Target, the medium/long-chain acyl-CoA thioesterase YigI from Pseudomonadota: MKLQPVNPNYKSLVRKSFAKQGLMGHIGAELITIRPGFSEIHLPYCNSVSQQHGLFHGGVTASILDTAGGYAGLSLFDADDGVLTVEFKVNLIAPAMGDDLIARGEVVKYGKSLTVTRGEAIVIKNGVKTPCAIMQQTLMRIVDQPDVTG

Starting design, a 93-residue minibinder: SKENEASLDALFKNLGDVFPRTMRAKNKIEAEGASDEARAVLKELEAKVAELRAKIVGVLDSTPEQVRRDIQAAEGFLARVRAVLAKLIALLQ

A model of the two together, with the target as the first chain:
Amino acid sequence: MKLQPVNPNYKSLVRKSFAKQGLMGHIGAELITIRPGFSEIHLPYCNSVSQQHGLFHGGVTASILDTAGGYAGLSLFDADDGVLTVEFKVNLIAPAMGDDLIARGEVVKYGKSLTVTRGEAIVIKNGVKTPCAIMQQTLMRIVDQPDVTG
Amino acid sequence: SKENEASLDALFKNLGDVFPRTMRAKNKIEAEGASDEARAVLKELEAKVAELRAKIVGVLDSTPEQVRRDIQAAEGFLARVRAVLAKLIALLQ
């Protein structure tokens, strides 16, 4: 079933919000795909995102999953609304060894105030994809706060 | 327009291709070493990928009159970035 966005300019809104994220810029993450209720973030490996054994750091994986889920939710909100994460849980289910890390977030259920998302992270090594993390997330829709939009 | 949206979506997807390939080349150079020429080309490529990203993101603020021109400029710059990437890949073989 195809989700329909309330804001016809949701792509531009989400991409502008992502461009303002200092952490995503710092680690070299890119928002590649944004659709109603779905987003996909890519992070290429570099030493600054590694943990002590040369894997993608679990905290970095969690960061891009949180962000991907957040933008999946934001894509469905009104133009002036913001989004904040209430909670999220990440299970790191395999070693994230590889060249690229992909985080996908999708809306499971959304309501007036709360939106539930899920996420999956996939590491790619020499073209071979391995699921390495799963996430469940709860977002809060922020309305009527001009300094919390996007 | 829908044509401009599709072009911008494609630009972001192309950024998602060239940036990881640049980082893979960088990681290979750091792990295995490379000629001075390859290192210089990598430095140029990193700067151009950063500039490409800025051009693509900048389209988000383009006026309706300017958006097509800004998309076309980004598309032309992408072609230059891909040429530098190809040169680097050849130097690392």

The site on YigI spans a helix carrying K11, R15 and K16, a strand carrying E30 and I32, and a neighbouring patch around P44, Y45, D99 and D100. The binder meets it with helix 1, which includes D9 through N27, and helix 2, which contributes R53, L60 and D61. All structures and effects on binding here come from prediction, so they are presumably sensible estimates but are not measurements.

Each trial mutates the parent, the best design so far, and is compared with it.

## Trial 1: L60Q

L60Q, in binder helix 2, is predicted to diminish binding. Leucine lies against target R15 and K16, and its backbone hydrogen-bonds to K16. With glutamine, the binder cannot be placed confidently. Arginine and lysine have long nonpolar stems beneath their charges, which leucine probably covers better than a polar amide can.

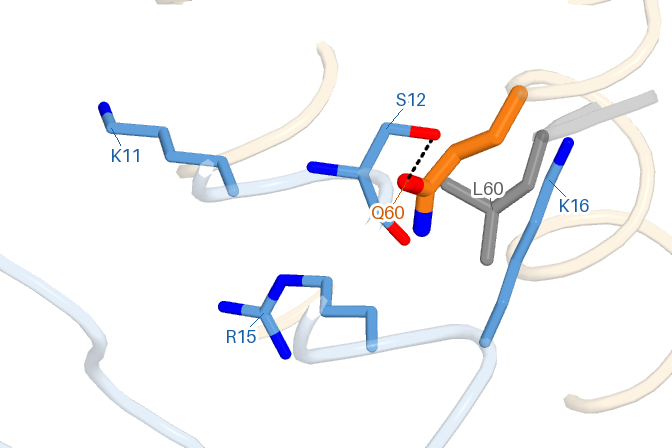
L60Q beside target K11, S12, R15 and K16, with the old side chain gray, the new one orange and target residues blue. In every panel, a dashed line is a polar contact in that particular model; the text follows the consensus of the predictions, so the two can differ.

## Trial 2: R24L

With R24L in helix 1, the binder is predicted to bind worse. Arginine rests against target D99 and forms a salt bridge with D100, whereas the leucine variant has no reliable docked position. Leucine offers these carboxylates neither charge nor hydrogen bonds, a likely reason for the loss.

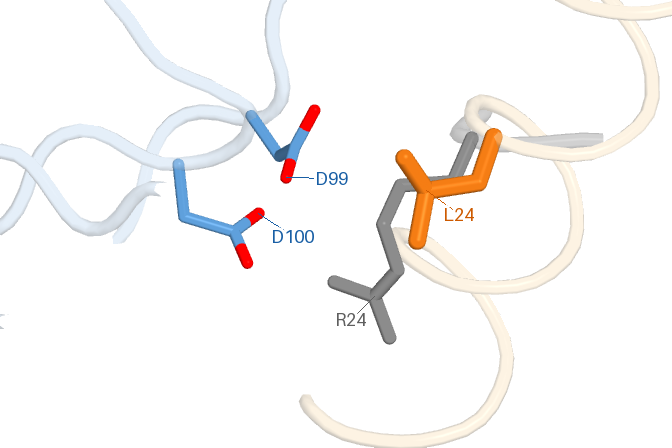
R24L with target D99 and D100.

## Trial 3: F12M

F12M is expected to reduce affinity. The phenylalanine ring in helix 1 lies against target R15, but with methionine the binder's placement becomes uncertain. Both residues are hydrophobic, so shape may matter, with a flexible chain giving the arginine less firm support.

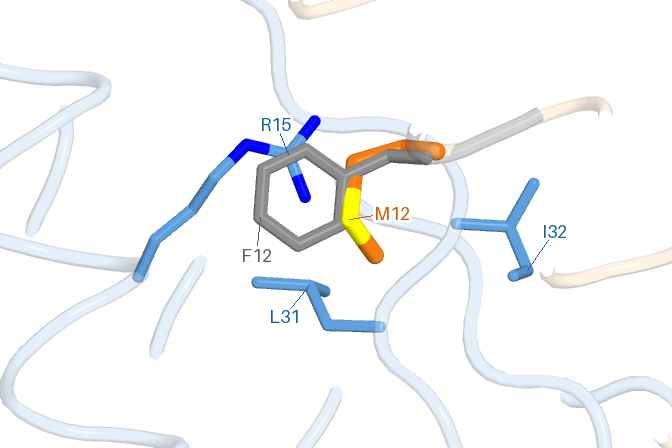
F12M with target R15, L31 and I32.

## Trial 4: F12L and M23F

Together, F12L and M23F are predicted to diminish binding. In the parent, F12 contacts target R15 and M23 contacts target P44, both from helix 1. The variant yields no trustworthy arrangement of the complex. One side chain shrinks and the other grows, and their effects cannot be separated.

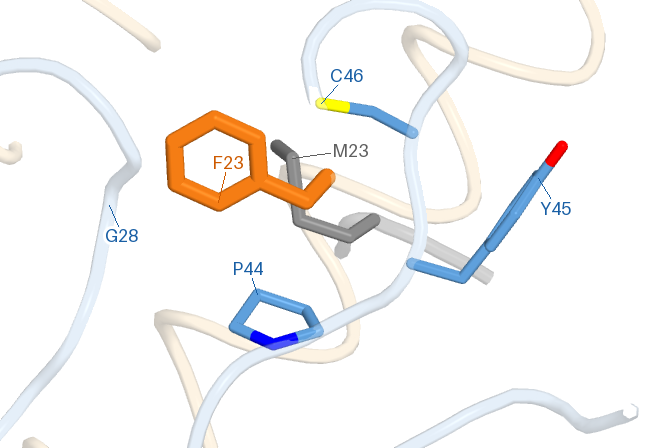
M23F with target G28, P44, Y45 and C46.

## Trial 5: F19K

F19K, in helix 1, is predicted to boost binding greatly. Phenylalanine sits against target G28, E30 and P44. Lysine gives up P44 but stays against the other two, adding a salt bridge to E30 and a hydrogen bond to the G28 backbone. Binder M23 also gains contact with target C46.

The likely lesson is that the ring was covering polar groups it could not satisfy, while lysine pairs with them. F19K is carried forward.

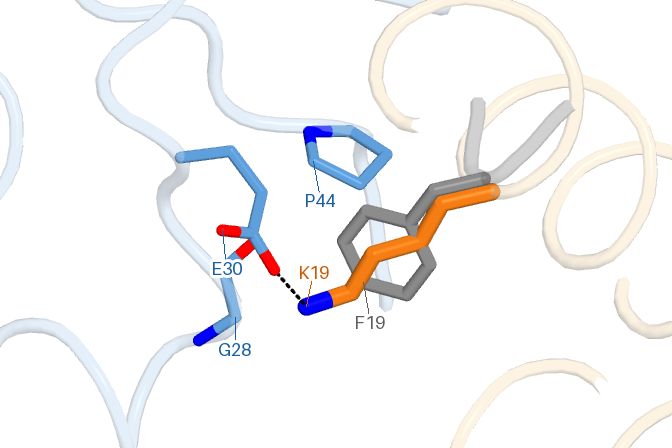
F19K with target G28, E30 and P44.

## Trial 6: F12Q

The F12Q variant is predicted to bind worse. Glutamine still lies against target R15, as phenylalanine does, so the contacts alone do not explain the drop. A flexible, polar side chain may simply make a poorer surface for the arginine to rest on.

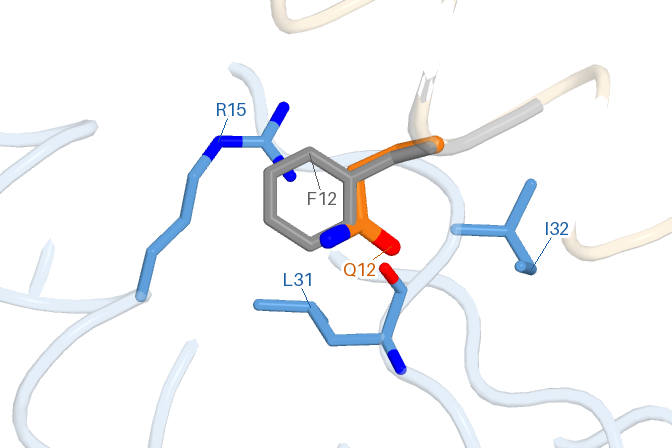
F12Q with target R15, L31 and I32.

## Trial 7: M23Q

M23Q is expected to enhance affinity. Both methionine and glutamine nestle against target P44 and C46, leaving no new contact to account for the gain. Perhaps an amide of similar length is more comfortable beside a partly exposed loop. M23Q joins F19K in the parent.

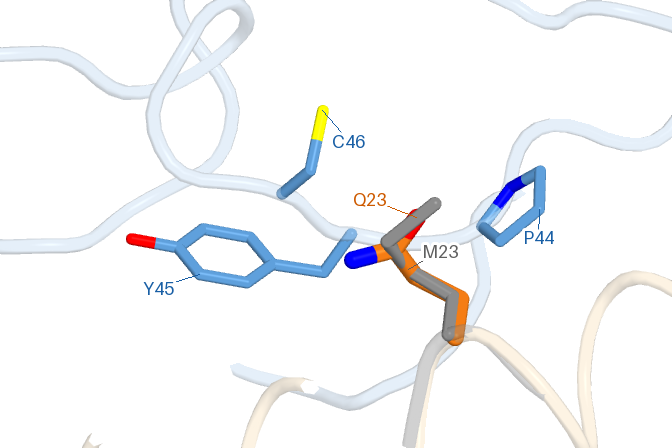
M23Q with target P44, Y45 and C46.

## Trial 8: F12M and L60V

Combining F12M with L60V is predicted to diminish binding. Where F12 sits firmly on target R15, methionine only grazes R15, L31 and I32. Valine keeps leucine's contacts with R15 and K16, and binder L8 now reaches R15 too. F12M was unfavorable alone in an earlier parent, making it a plausible cause, but valine's share is unknown.

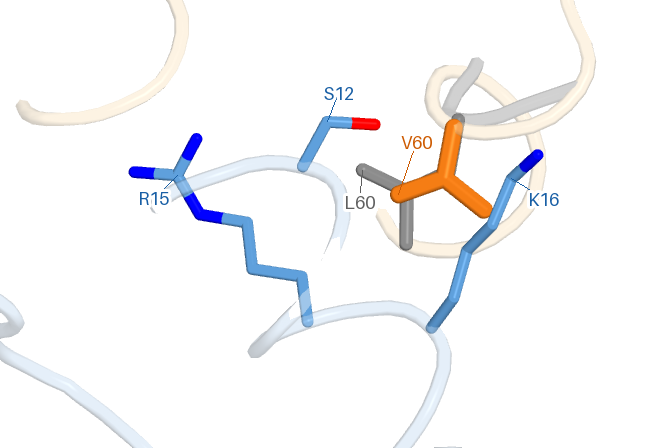
L60V with target S12, R15 and K16.

## Trial 9: D17E and P20S

D17E and P20S, both in helix 1, are together expected to enhance affinity substantially. Neither aspartate nor glutamate at 17 makes a lasting contact with YigI. At 20, proline's contact with target P44 gives way to a hydrogen bond from serine to target D100. Elsewhere, binder K13 gains contact with target I32, while K19 no longer packs against G28.

Serine's hydroxyl suits a carboxylate, and removing proline may also relax the helix. Still, neither mutation is tested alone, so the credit belongs to the pair. Both are carried forward.

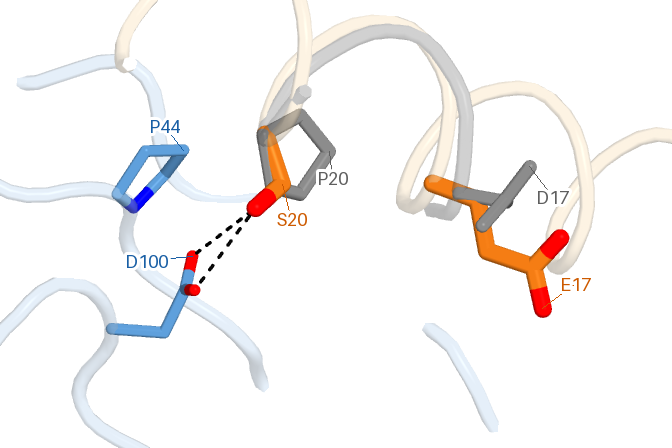
P20S and D17E with target P44 and D100.

## Trial 10: F12H and R53L

With F12H and R53L, the binder is predicted to bind worse. Histidine keeps the contact with target R15 and adds a hydrogen bond to it. In helix 2, R53 lies along target E30 and forms a salt bridge with it, whereas leucine scarcely reaches E30. Binder V57 picks up target A19. Losing the salt bridge could outweigh these additions, though histidine may carry a cost of its own.

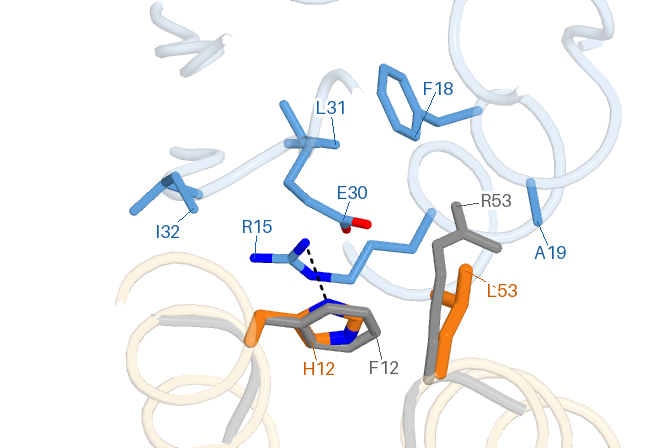
F12H and R53L with target R15, F18, A19, E30, L31 and I32.

## Trial 11: F12E

F12E is expected to reduce affinity sharply. Glutamate seems a natural partner for target R15, yet it only lies against the arginine, as phenylalanine does, without forming a salt bridge. Binder V57 again gains target A19. The contacts do not explain so large a loss, but partly burying an unpaired charge near target L31 and I32 could be costly.

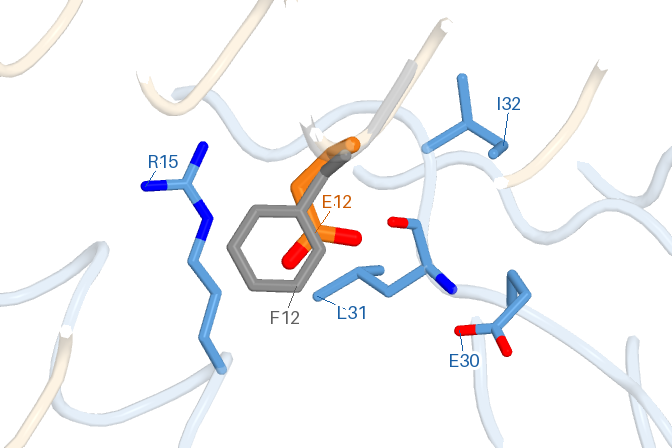
F12E with target R15, E30, L31 and I32.

## Trial 12: S20T

S20T is predicted to diminish binding. Serine hydrogen-bonds to target D100, while threonine merely brushes D100 and P44. Both carry a hydroxyl, but threonine's extra methyl group may keep it from pointing toward the carboxylate. This supports a role for the serine itself.

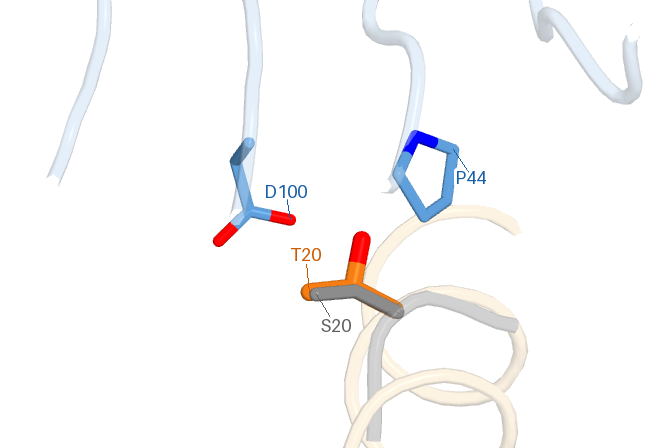
S20T with target P44 and D100.

## Trial 13: F12Y

F12Y leaves predicted binding about the same. Tyrosine lies against target R15 just as phenylalanine does. The shared ring probably provides the useful surface, with the hydroxyl adding little. The parent keeps F12.

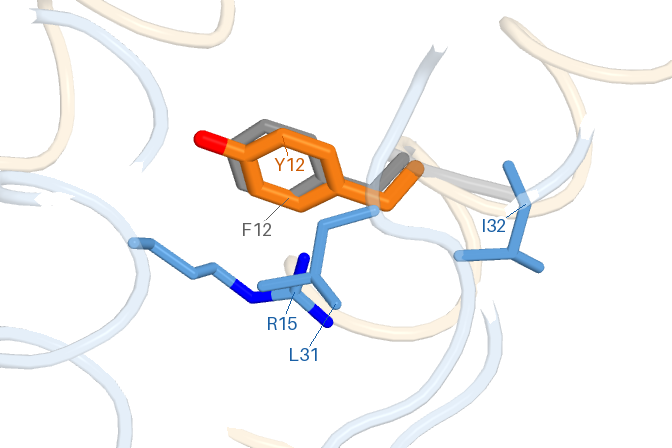
F12Y with target R15, L31 and I32.

## Trial 14: L15M

For L15M, in helix 1, expected affinity hardly changes. Both side chains rest against target E30, and binder K19 regains its packing against G28 without evident benefit. Either nonpolar chain seems able to cover the glutamate's stem. L15 stays.

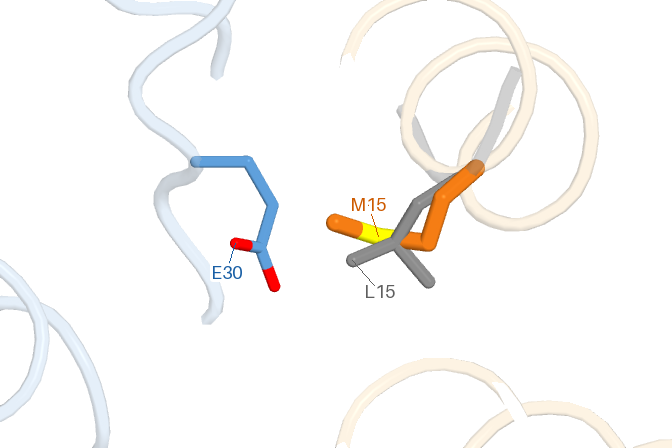
L15M with target E30.

## Trial 15: R24K

R24K is predicted to bind about as well as the parent. In this parent, R24 lies against target D99, forms a salt bridge with it and hydrogen-bonds to target N126. Lysine keeps both D99 interactions but loses N126. Taken with R24L, this suggests that the positive charge matters more than the extra hydrogen bond. R24 is retained.

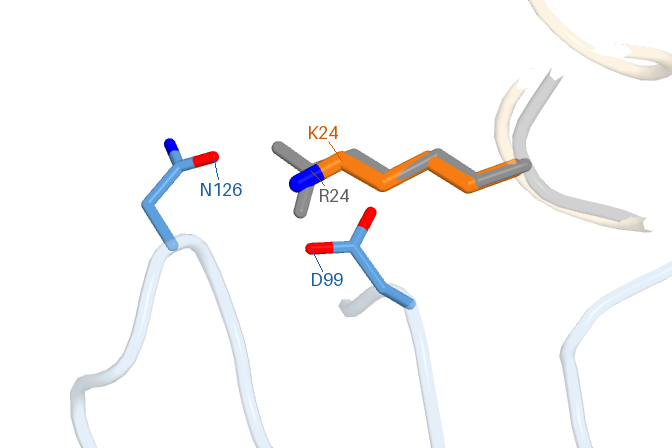
R24K with target D99 and N126.

## Trial 16: F12I

F12I is expected to have little effect on affinity. Isoleucine keeps the contact with target R15 and also reaches I32, while binder L15 loses contact with target E30. An aromatic ring therefore seems dispensable: a stiff, branched hydrocarbon may serve where flexible methionine did not, although methionine was tried in earlier parents. The parent is unchanged.

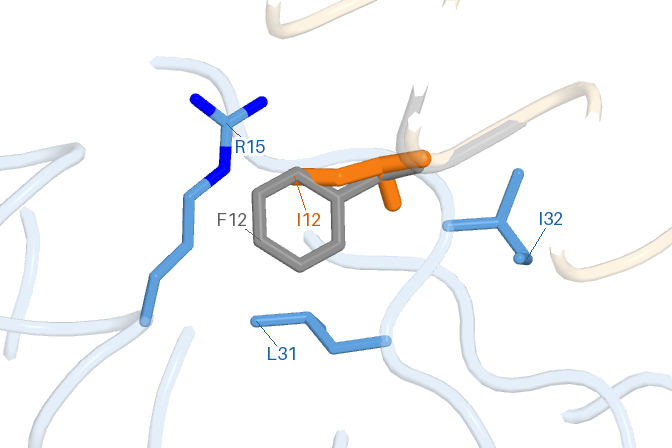
F12I with target R15, L31 and I32.

## The final design

The best design comes from trial 9 and carries D17E, F19K, P20S and M23Q. It is predicted to bind far better than the starting design, with a confidently modelled interface.

Final sequence: SKENEASLDALFKNLGEVKSRTQRAKNKIEAEGASDEARAVLKELEAKVAELRAKIVGVLDSTPEQVRRDIQAAEGFLARVRAVLAKLIALLQ

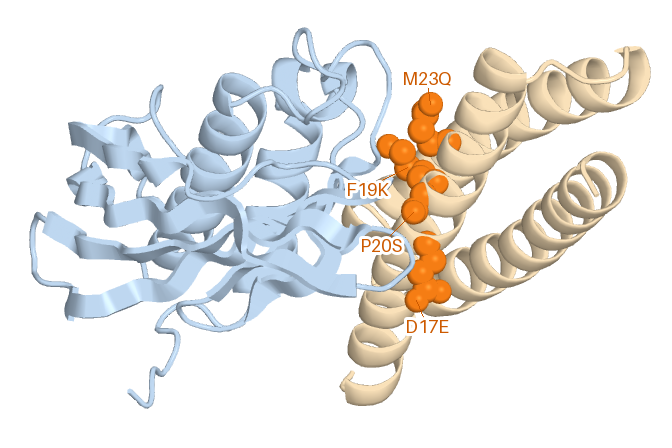
The final complex, with the target pale blue, the binder pale orange and side chains that differ from the start as orange spheres.

## What YigI wants from a binder

The predictions favor positive charge facing the target's acidic residues. Binder K19 pairs with E30 and the G28 backbone, R53 also pairs with E30, and arginine or lysine at 24 meets D99. Nearby, they favor polar side chains: serine at 20 for D100, and glutamine at 23 against P44 and C46.

Around target R15 and K16, they favor nonpolar packing, with phenylalanine, tyrosine or isoleucine at binder position 12 and leucine at 60. Leucine or methionine serves at 15, against E30. Binder D9 and D61 form salt bridges with target K11 and K16, and N27 hydrogen-bonds to the Y45 backbone, though these positions are untested.

The predictions disfavor methionine, glutamine and especially glutamate at 12, phenylalanine at 19, threonine at 20, leucine at 24 and glutamine at 60. Leucine at 53 is suspect, but is tried only alongside another mutation.